# Shaping a nanobody against a hemerythrin-like protein

The target is a hemerythrin-like domain-containing protein from Bacteroidota.

Target sequence: MNNPIHILLDEHAVLLKAVESSHMLQKVTDDTSYRNLLHDVILFFRNFTETYHHPKEEDFLYPLLRNRSENMNEKFIKEICDNHEDFKSLMADTENFYVSYNFKMLRSTFGAYLKLMKDHILRENTIVLSVAEQMLTQDELKSIAQHFKNLDEKNGEKEELIKNFKKISLQFA

Starting nanobody, numbered sequentially rather than by an antibody scheme: DVQLQESGGGLVQAGGSLRLSCAASGSTDGIYMQGWWRQAPGKEREFVARINFNRKTKLADSVKGRFTISIDSAENTLALQMNRLKPEDTAVYYCFALAEDRYWGQGTQVTVSS

The two are predicted to dock like this:
């Protein structure tokens, strides 16, 4: 499937499944076990979103959608980009609490990350990708599909990230 | 669990000021972020202001320069100082806290008369 909207929907499905699996991790009460399992979970979310997913949206999709609909106005685009920056800040705080063994705040920041990520993806599926599917021309779709392909090939590790997350998610209680 | 109790709402003339407070109780030692959202009749709930555990703040563009968010030194008490109020600030104001879960207060009415 070379449709770029389906590529983004598939990546959203990966992220939503990762969020769902990570709720089981949040139920692990032993702090050392929680922290040990969380290490690779953090790496998955950070790398998948920052290397593969968000650049596709910010560099290629959002610029084409500006002013295509009342639902895709400048205020809304700023809000969804601000959400991406919020995730970076939350992840940085999560990593700081991970390093400092602050378990209470570690659980809180990662829990917040999961809830905000779910809300964000559902908004994008409902509004952003719906507008994209309705409004983008065939030429525009072909252009961003090529950019998406180039980005994934250049970085080369997306499928390994997904595989590793699935493996570690089997360890969640 | 975190329980949130707002106070300080009411009726005020345009140009006036109000100070909202939000007391947090229960398991408050894991709160990462606190803040305020508001909802005017017939509109979606909108962000007003937030303050993180490290005292970093963010305010909505519509209230920058007029509103100030702070945490009282007594702990577990969040404040929103609202100056130069406008009729469009009329809304129910909800306190929120974000920890492992998200918690909301019951809301307090602010009405700004012209």
């Amino acid at each position: 499937m070379n449709n770029p909207i389906h590529i983004l929907l598939d990546e959203h499905a990966v992220l939503l499944k990762a969020v769902e699996s990570s709720h089981m991790l949040q139920k692990v009460t032993d702090d050392t076990s929680y922290r040990n399992l969380l290490h690779d979970v953090i790496l998955f979310f950070r790398n998948f979103t920052e290397t593969y997913h968000h650049p596709k949206e910010e560099d290629f999709l959002y610029p084409l959608l500006r002013n295509r609909s009342e639902n895709m106005n400048e205020k809304f685009i700023k809000e969804i980009c601000d959400n991406h920056e919020d995730f970076k800040s939350l992840m940085a705080d999560t990593e700081n609490f991970y390093v400092s063994y602050n378990f209470k705040m570690l659980r809180s920041t990662f829990g917040a990350y999961l809830k905000l990520m779910k809300d964000h993806i559902l908004r994008e599926n409902t509004i952003v990708l719906s507008v994209a599917e309705q409004m983008l021309t065939q030429d525009e779709l072909k252009s961003i599909a090529q950019h998406f392909k180039n980005l994934d090939e250049k970085n080369g590790e997306k499928e390994e990230l997904i595989k590793n997350f699935k493996k570690i998610s089997l360890q969640f209680a | 669990d975190v329980q949130l109790q707002e106070s300080g709402g009411g009726l005020v003339q345009a140009g006036g000021s109000l100070r909202l407070s939000c007391a947090a109780s229960g398991s408050t030692d894991g709160i990462y972020m606190q803040g305020w959202w508001r909802q005017a009749p017939g509109k979606e709930r909108e962000f007003v202001a937030r303050i993180n555990f490290n005292r970093k703040t963010k305010l909505a563009d519509s209230v920058k320069g007029r509103f100030t968010i702070s945490i009282d030194s007594a702990e577990n008490t969040l404040a929103l100082q609202m100056n130069r109020l406008k009729p469009e600030d009329t809304a129910v104001y909800y306190c929120f806290a974000l920890a492992e879960d998200r918690y909301w207060g019951q809301g307090t009415q602010v009405t700004v008369s012209s």

All structures and shifts in binding described here are computed predictions, unconfirmed by measurement.

## The CDR1 and CDR2 contacts

The nanobody's Tyr32, in CDR1, rests against target Leu90, Asp93, Met105 and Thr109 and hydrogen-bonds to Asp93. Is p.Tyr32Trp predicted to bind more tightly or more loosely than the starting design?

More loosely. No reliable binding position emerges, so it is unclear how the larger ring is accommodated.

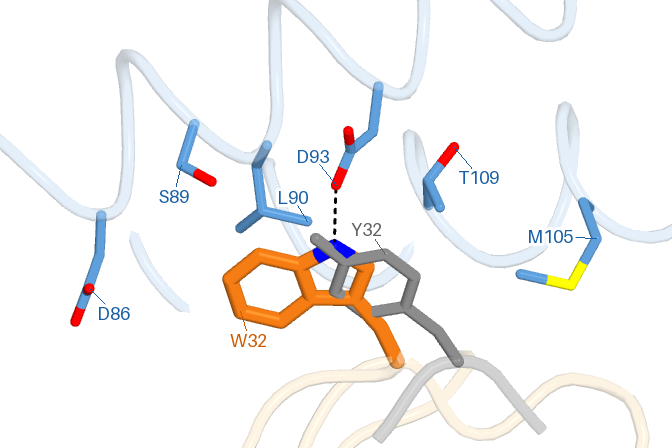
Change p.Tyr32Trp, with the old side chain gray, the new one orange and target residues, including Leu90 and Asp93, blue. Here and below, any dashes link polar atoms that lie close in one sampled model; only those that persist from model to model count as bonds in the text.

Gly30 in CDR1 makes a backbone hydrogen bond to target Ser108. Is p.Gly30Arg better, worse or a tie?

Worse, by prediction, with no dependable model of the complex. A long, positive side chain may sit poorly near target Lys104.

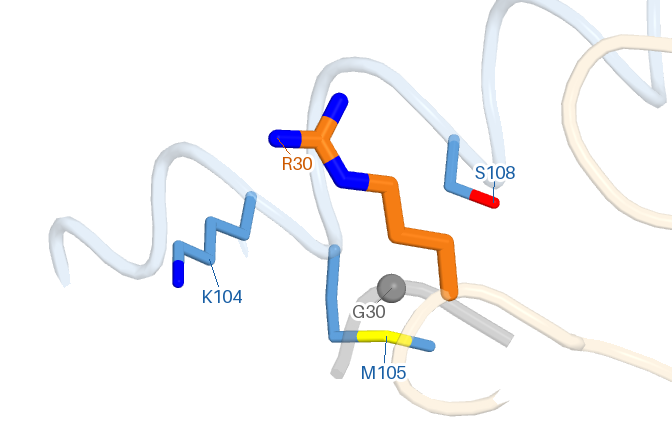
Change p.Gly30Arg beside target Lys104, Met105 and Ser108.

Phe53 in CDR2 lies against target Asp93, Phe97 and Met105. If built, would p.Phe53Ile outbind the starting design?

Probably not; it is predicted to fall far short. Its placement is uncertain, but branched isoleucine plausibly cannot replace a flat aromatic face.

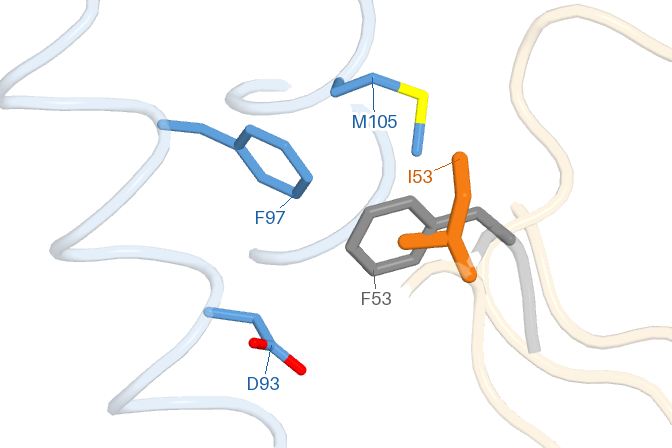
Change p.Phe53Ile beside target Asp93, Phe97 and Met105.

Does p.Tyr32Ile, which removes the nanobody ring touching target Leu90 and Asp93, tighten or loosen binding?

It loosens predicted binding greatly, and the mutant finds no clear position. Losing both the ring and its hydrogen bond is the likely cost.

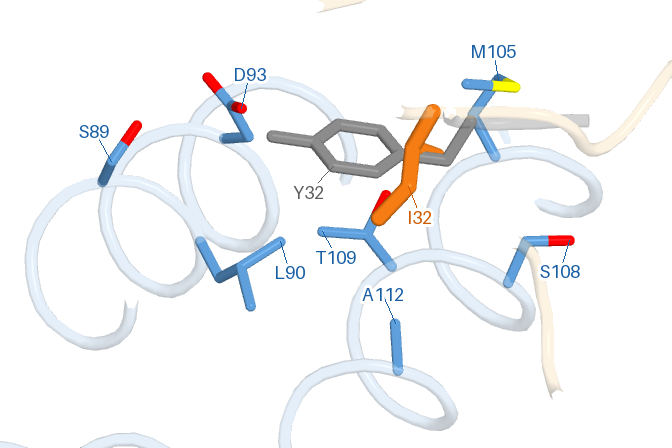
Change p.Tyr32Ile near target Leu90, Asp93 and Thr109.

## CDR3 and CDR1 along the target's helices

In CDR3, Leu98 contacts target Ala112 and Leu116, while Glu100 only grazes the surface around target Gly111. Is combining p.Leu98Lys and p.Glu100Asp with p.Gly30Gln, beside target Ser108, better, worse or a tie?

Far worse, as computed, with no trustworthy complex. Putting a charge on a hydrophobic patch may hurt, but the three effects cannot be separated.

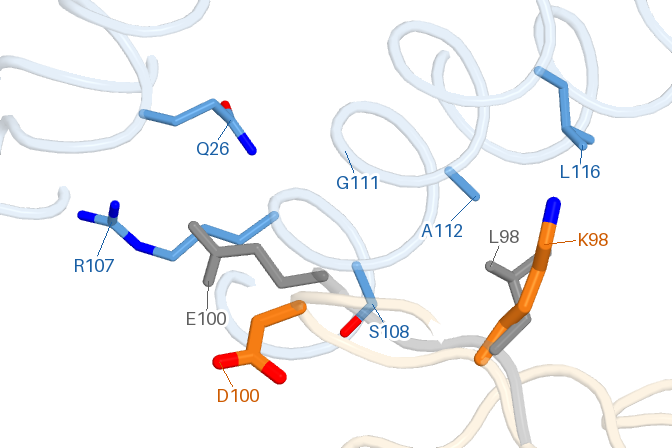
Changes p.Leu98Lys and p.Glu100Asp, overlaid on the earlier pose, near target Gly111, Ala112 and Leu116.

Would p.Leu98Thr alone, at that same contact with target Ala112 and Leu116, beat the starting design?

Probably not; predicted binding drops sharply. The new contacts are unknown, though smaller, more polar threonine presumably covers the patch less well.

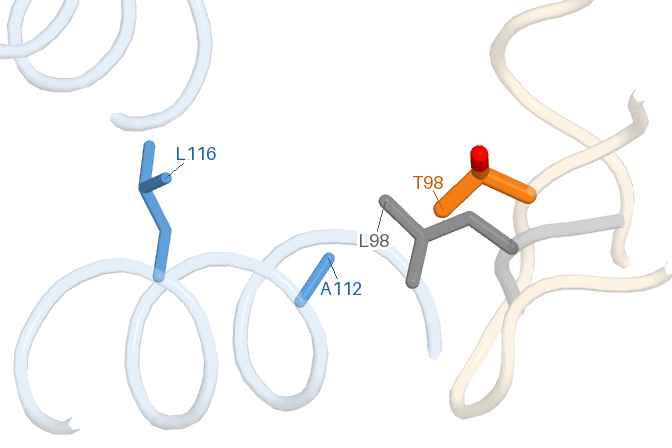
Change p.Leu98Thr beside target Ala112 and Leu116.

The change p.Tyr32Phe keeps the nanobody's ring but removes the hydroxyl bonded to target Asp93. Is binding tighter or looser?

Much looser, by prediction, and the mutant cannot be placed reliably. Since only the hydroxyl differs, its hydrogen bond appears important.

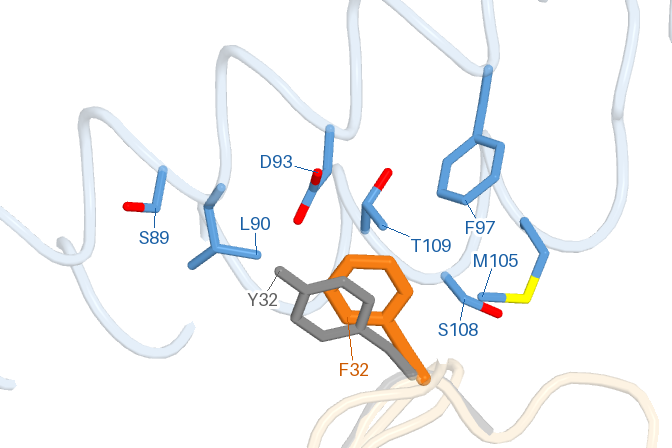
Change p.Tyr32Phe, overlaid on the earlier pose, near target Leu90 and Asp93.

With p.Gly30Ala, the nanobody gains a methyl group where its backbone bonds to target Ser108. Better, worse or a tie?

Better, as predicted, making this the best design so far. Ala30 keeps the bond and adds contact with target Lys104. A methyl probably fits where arginine does not, and may also stiffen the loop.

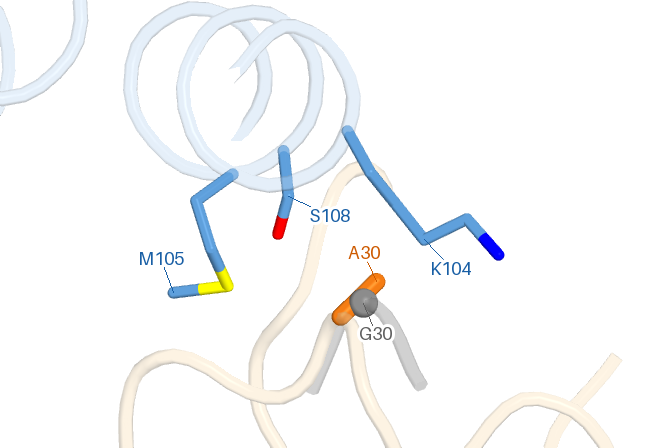
Change p.Gly30Ala beside target Lys104, Met105 and Ser108.

Asp29 in CDR1 leans on target Lys104 and forms a salt bridge with it. Would adding p.Asp29His beat the Ala30 design?

Probably not; it is expected to bind far more weakly. No convincing complex emerges, likely because histidine lacks the negative charge that pairs with lysine.

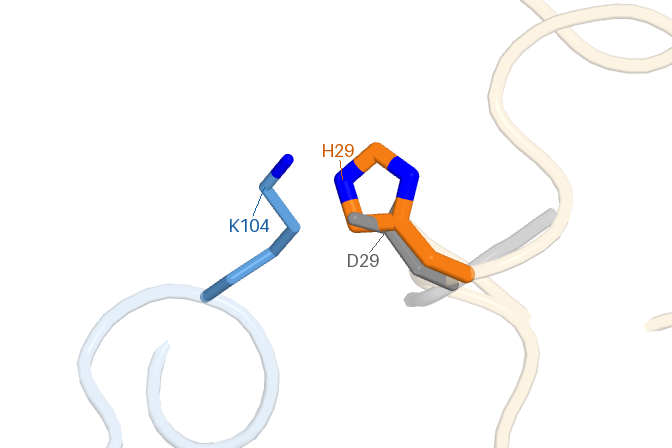
Change p.Asp29His, overlaid on the earlier pose, beside target Lys104.

Ala99 in CDR3 only brushes target Ser108, Gly111 and Ala112. Does p.Ala99Ser bind more tightly or more loosely than the best design so far?

More tightly, by prediction, so the change is kept. Ser99 still just skims target Ser108 and Ala112, and the contacts do not explain the gain.

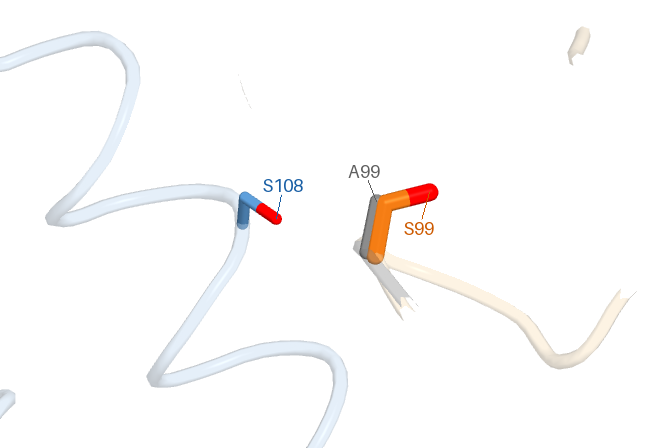
Change p.Ala99Ser beside target Ser108.

Arg102 in CDR3, salt-bridged to target Asp119 in the starting model, now makes only glancing contact with it and target Leu116. Is p.Arg102Lys better, worse or a tie?

Better, as computed, and it is carried forward. Lys102 forms the salt bridge and lies along target Lys115 and Leu116. Its slimmer tip may position the positive charge more easily.

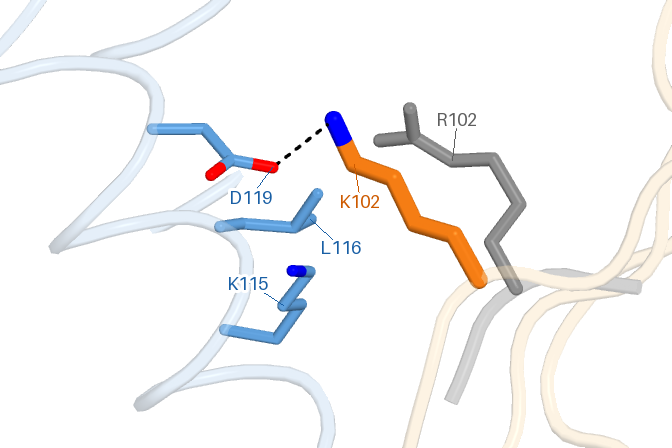
Change p.Arg102Lys beside target Lys115, Leu116 and Asp119.

## The aromatic pair and its charged surroundings

Would p.Phe53Tyr, adding a hydroxyl to the nanobody ring against target Asp93, Phe97 and Met105, beat the best design so far?

Probably not; they are predicted to be about even, so Phe53 stays. Tyr53 keeps those contacts and hydrogen-bonds to target Asp93, a gain perhaps offset by stripping water from the hydroxyl.

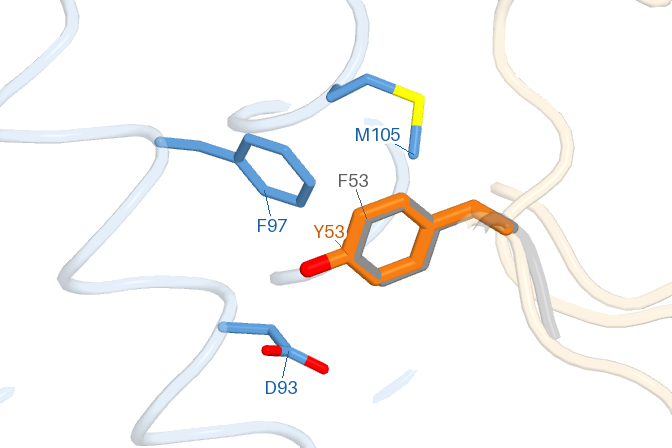
Change p.Phe53Tyr beside target Asp93, Phe97 and Met105.

The nanobody's Tyr32 now touches target Leu90, Asp93 and Thr109, its Arg50 in CDR2 pairs with target Asp86, and its Ser99 makes little contact. Do p.Tyr32Asn, p.Arg50Lys and p.Ser99Glu together tighten or loosen binding?

They loosen predicted binding. Asn32 hydrogen-bonds to target Ser108 and Thr109 instead of Asp93, Lys50 keeps the salt bridge, and Glu99 stays peripheral. Nanobody Asn54 and Glu100 gain hydrogen bonds, but Phe53 loses contact with target Asp93 and Lys102 its bridge to target Asp119. The losses seem to outweigh the gains, though no single change can be blamed.

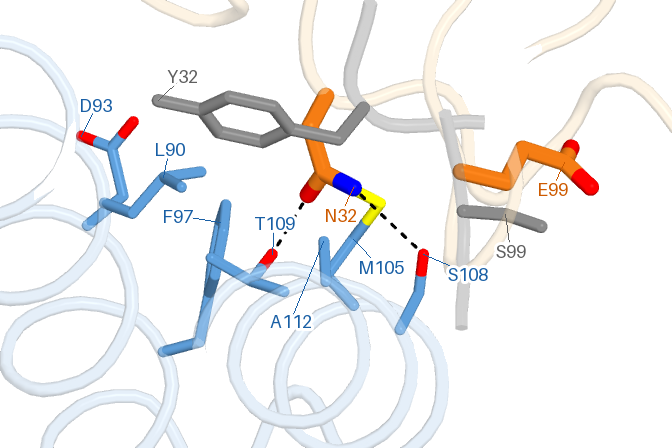
Changes p.Tyr32Asn and p.Ser99Glu near target Asp93, Ser108 and Thr109.

Is p.Tyr32Val, which puts a small hydrophobic residue where the nanobody hydrogen-bonds to target Asp93, better, worse or a tie?

Far worse, by prediction. Val32 touches target Ser108 and Thr109 but is apparently too short to reach Leu90, and cannot bond to Asp93. Nanobody Ala30 also loses contact with target Lys104, while nanobody Lys58 settles against target Asp82.

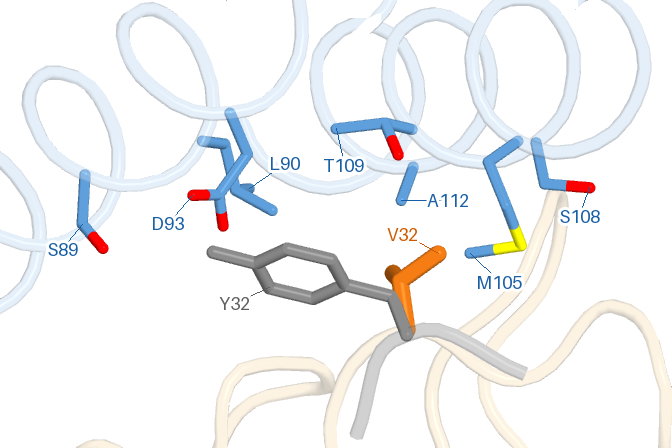
Change p.Tyr32Val near target Leu90, Asp93, Ser108 and Thr109.

Nanobody Asp29, Asp101 and Lys102 form salt bridges with target Lys104, Lys115 and Asp119, respectively. Would a mutant with p.Asp29Gly, p.Asp101Arg and p.Lys102Thr beat the best design so far?

Probably not; it is predicted to fall far short and has no well-defined position. Removing two charges and reversing a third likely spoils the electrostatic match, with each change's share unknown.

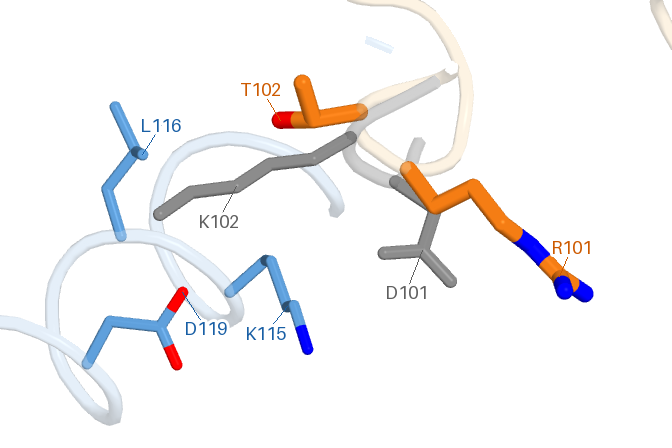
Changes p.Asp101Arg and p.Lys102Thr, overlaid on the earlier pose, near target Lys115, Leu116 and Asp119.

Thr28 in CDR1 has no lasting target contact, while nanobody Tyr32 and Phe53 both meet target Asp93. Is binding tighter or looser with p.Thr28Val, p.Tyr32Trp and p.Phe53Trp together?

Tighter, as computed, and all three are kept. Both tryptophans hydrogen-bond to target Asp93; Trp32 rests on target Ser89 and Leu90, and Trp53 on target Asp93, Phe97 and Met105. Val28 still makes no stable contact. Because p.Tyr32Trp alone sets the starting design back, its effect probably depends on other changes, made here or earlier.

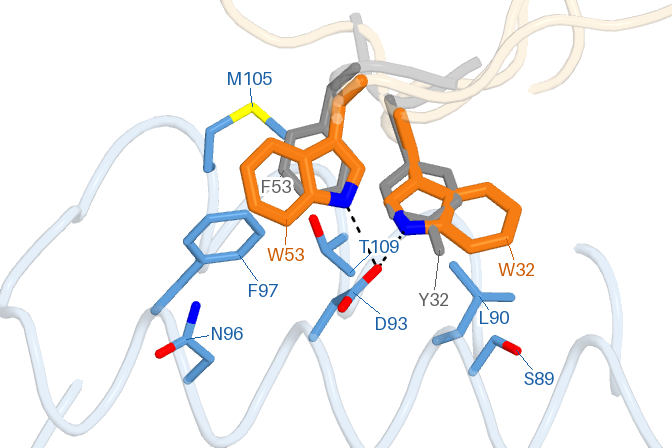
Changes p.Tyr32Trp and p.Phe53Trp near target Ser89, Leu90, Asp93, Phe97 and Met105.

The change p.Trp32Phe puts a smaller ring where the nanobody covers target Ser89 and Leu90 and bonds to Asp93. Better, worse or a tie?

Far worse, by prediction, with no reliable complex. Phenylalanine's ring has no hydrogen-bond donor, suggesting again that an aromatic surface is not enough here.

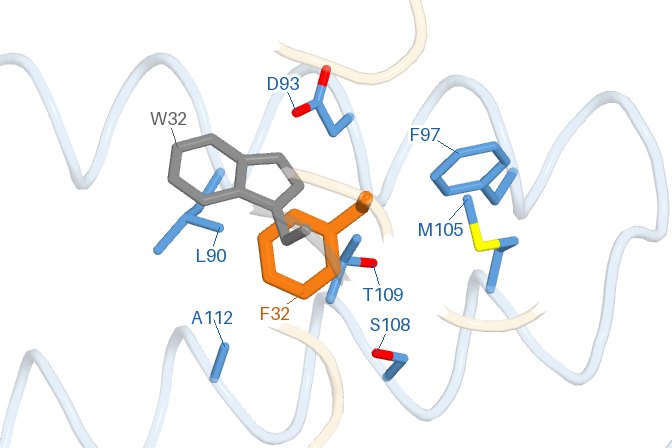
Change p.Trp32Phe near target Leu90, Asp93 and Thr109.

## The whole interface

The best design overall carries p.Thr28Val, p.Gly30Ala, p.Tyr32Trp, p.Phe53Trp, p.Ala99Ser and p.Arg102Lys. It is predicted to bind far better than the start, through a confidently modelled interface.

Final sequence: DVQLQESGGGLVQAGGSLRLSCAASGSVDAIWMQGWWRQAPGKEREFVARINWNRKTKLADSVKGRFTISIDSAENTLALQMNRLKPEDTAVYYCFALSEDKYWGQGTQVTVSS

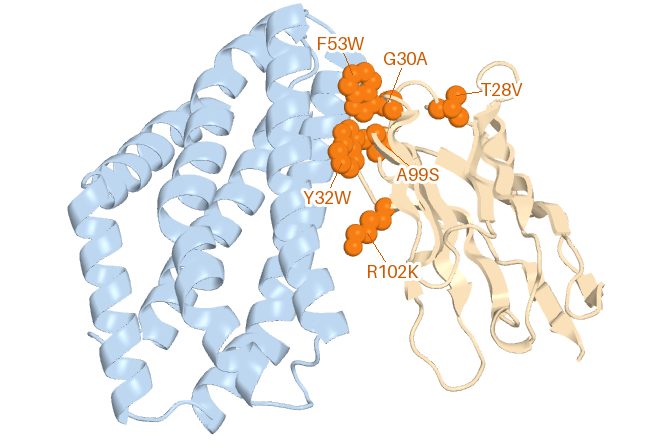
The final complex, with the target pale blue, the nanobody pale orange and the changed side chains as orange spheres.

The predictions favor two aromatic binder residues around target Asp93. Position 32 needs a ring that donates a hydrogen bond: tyrosine, or tryptophan in the company of the other final changes. Position 53 needs a ring against target Phe97 and Met105, with a donor optional. Small Ala30 suits the spot by target Lys104, and hydrophobic Leu98 suits target Ala112 and Leu116. Binder Ser99 is also favored, for no evident structural reason.

Around this center, the models favor complementary charges: binder Asp29, Asp101 and framework Glu46 face target Lys104, Lys115 and Lys75, while binder Arg50 and Lys102 face target Asp86 and Asp119. Of these, only positions 29 and 102 are tested individually.

In the binder, the predictions argue against phenylalanine or aliphatic residues at 32, isoleucine at 53, arginine at 30, a small polar residue at 98 and losing the negative charge at 29.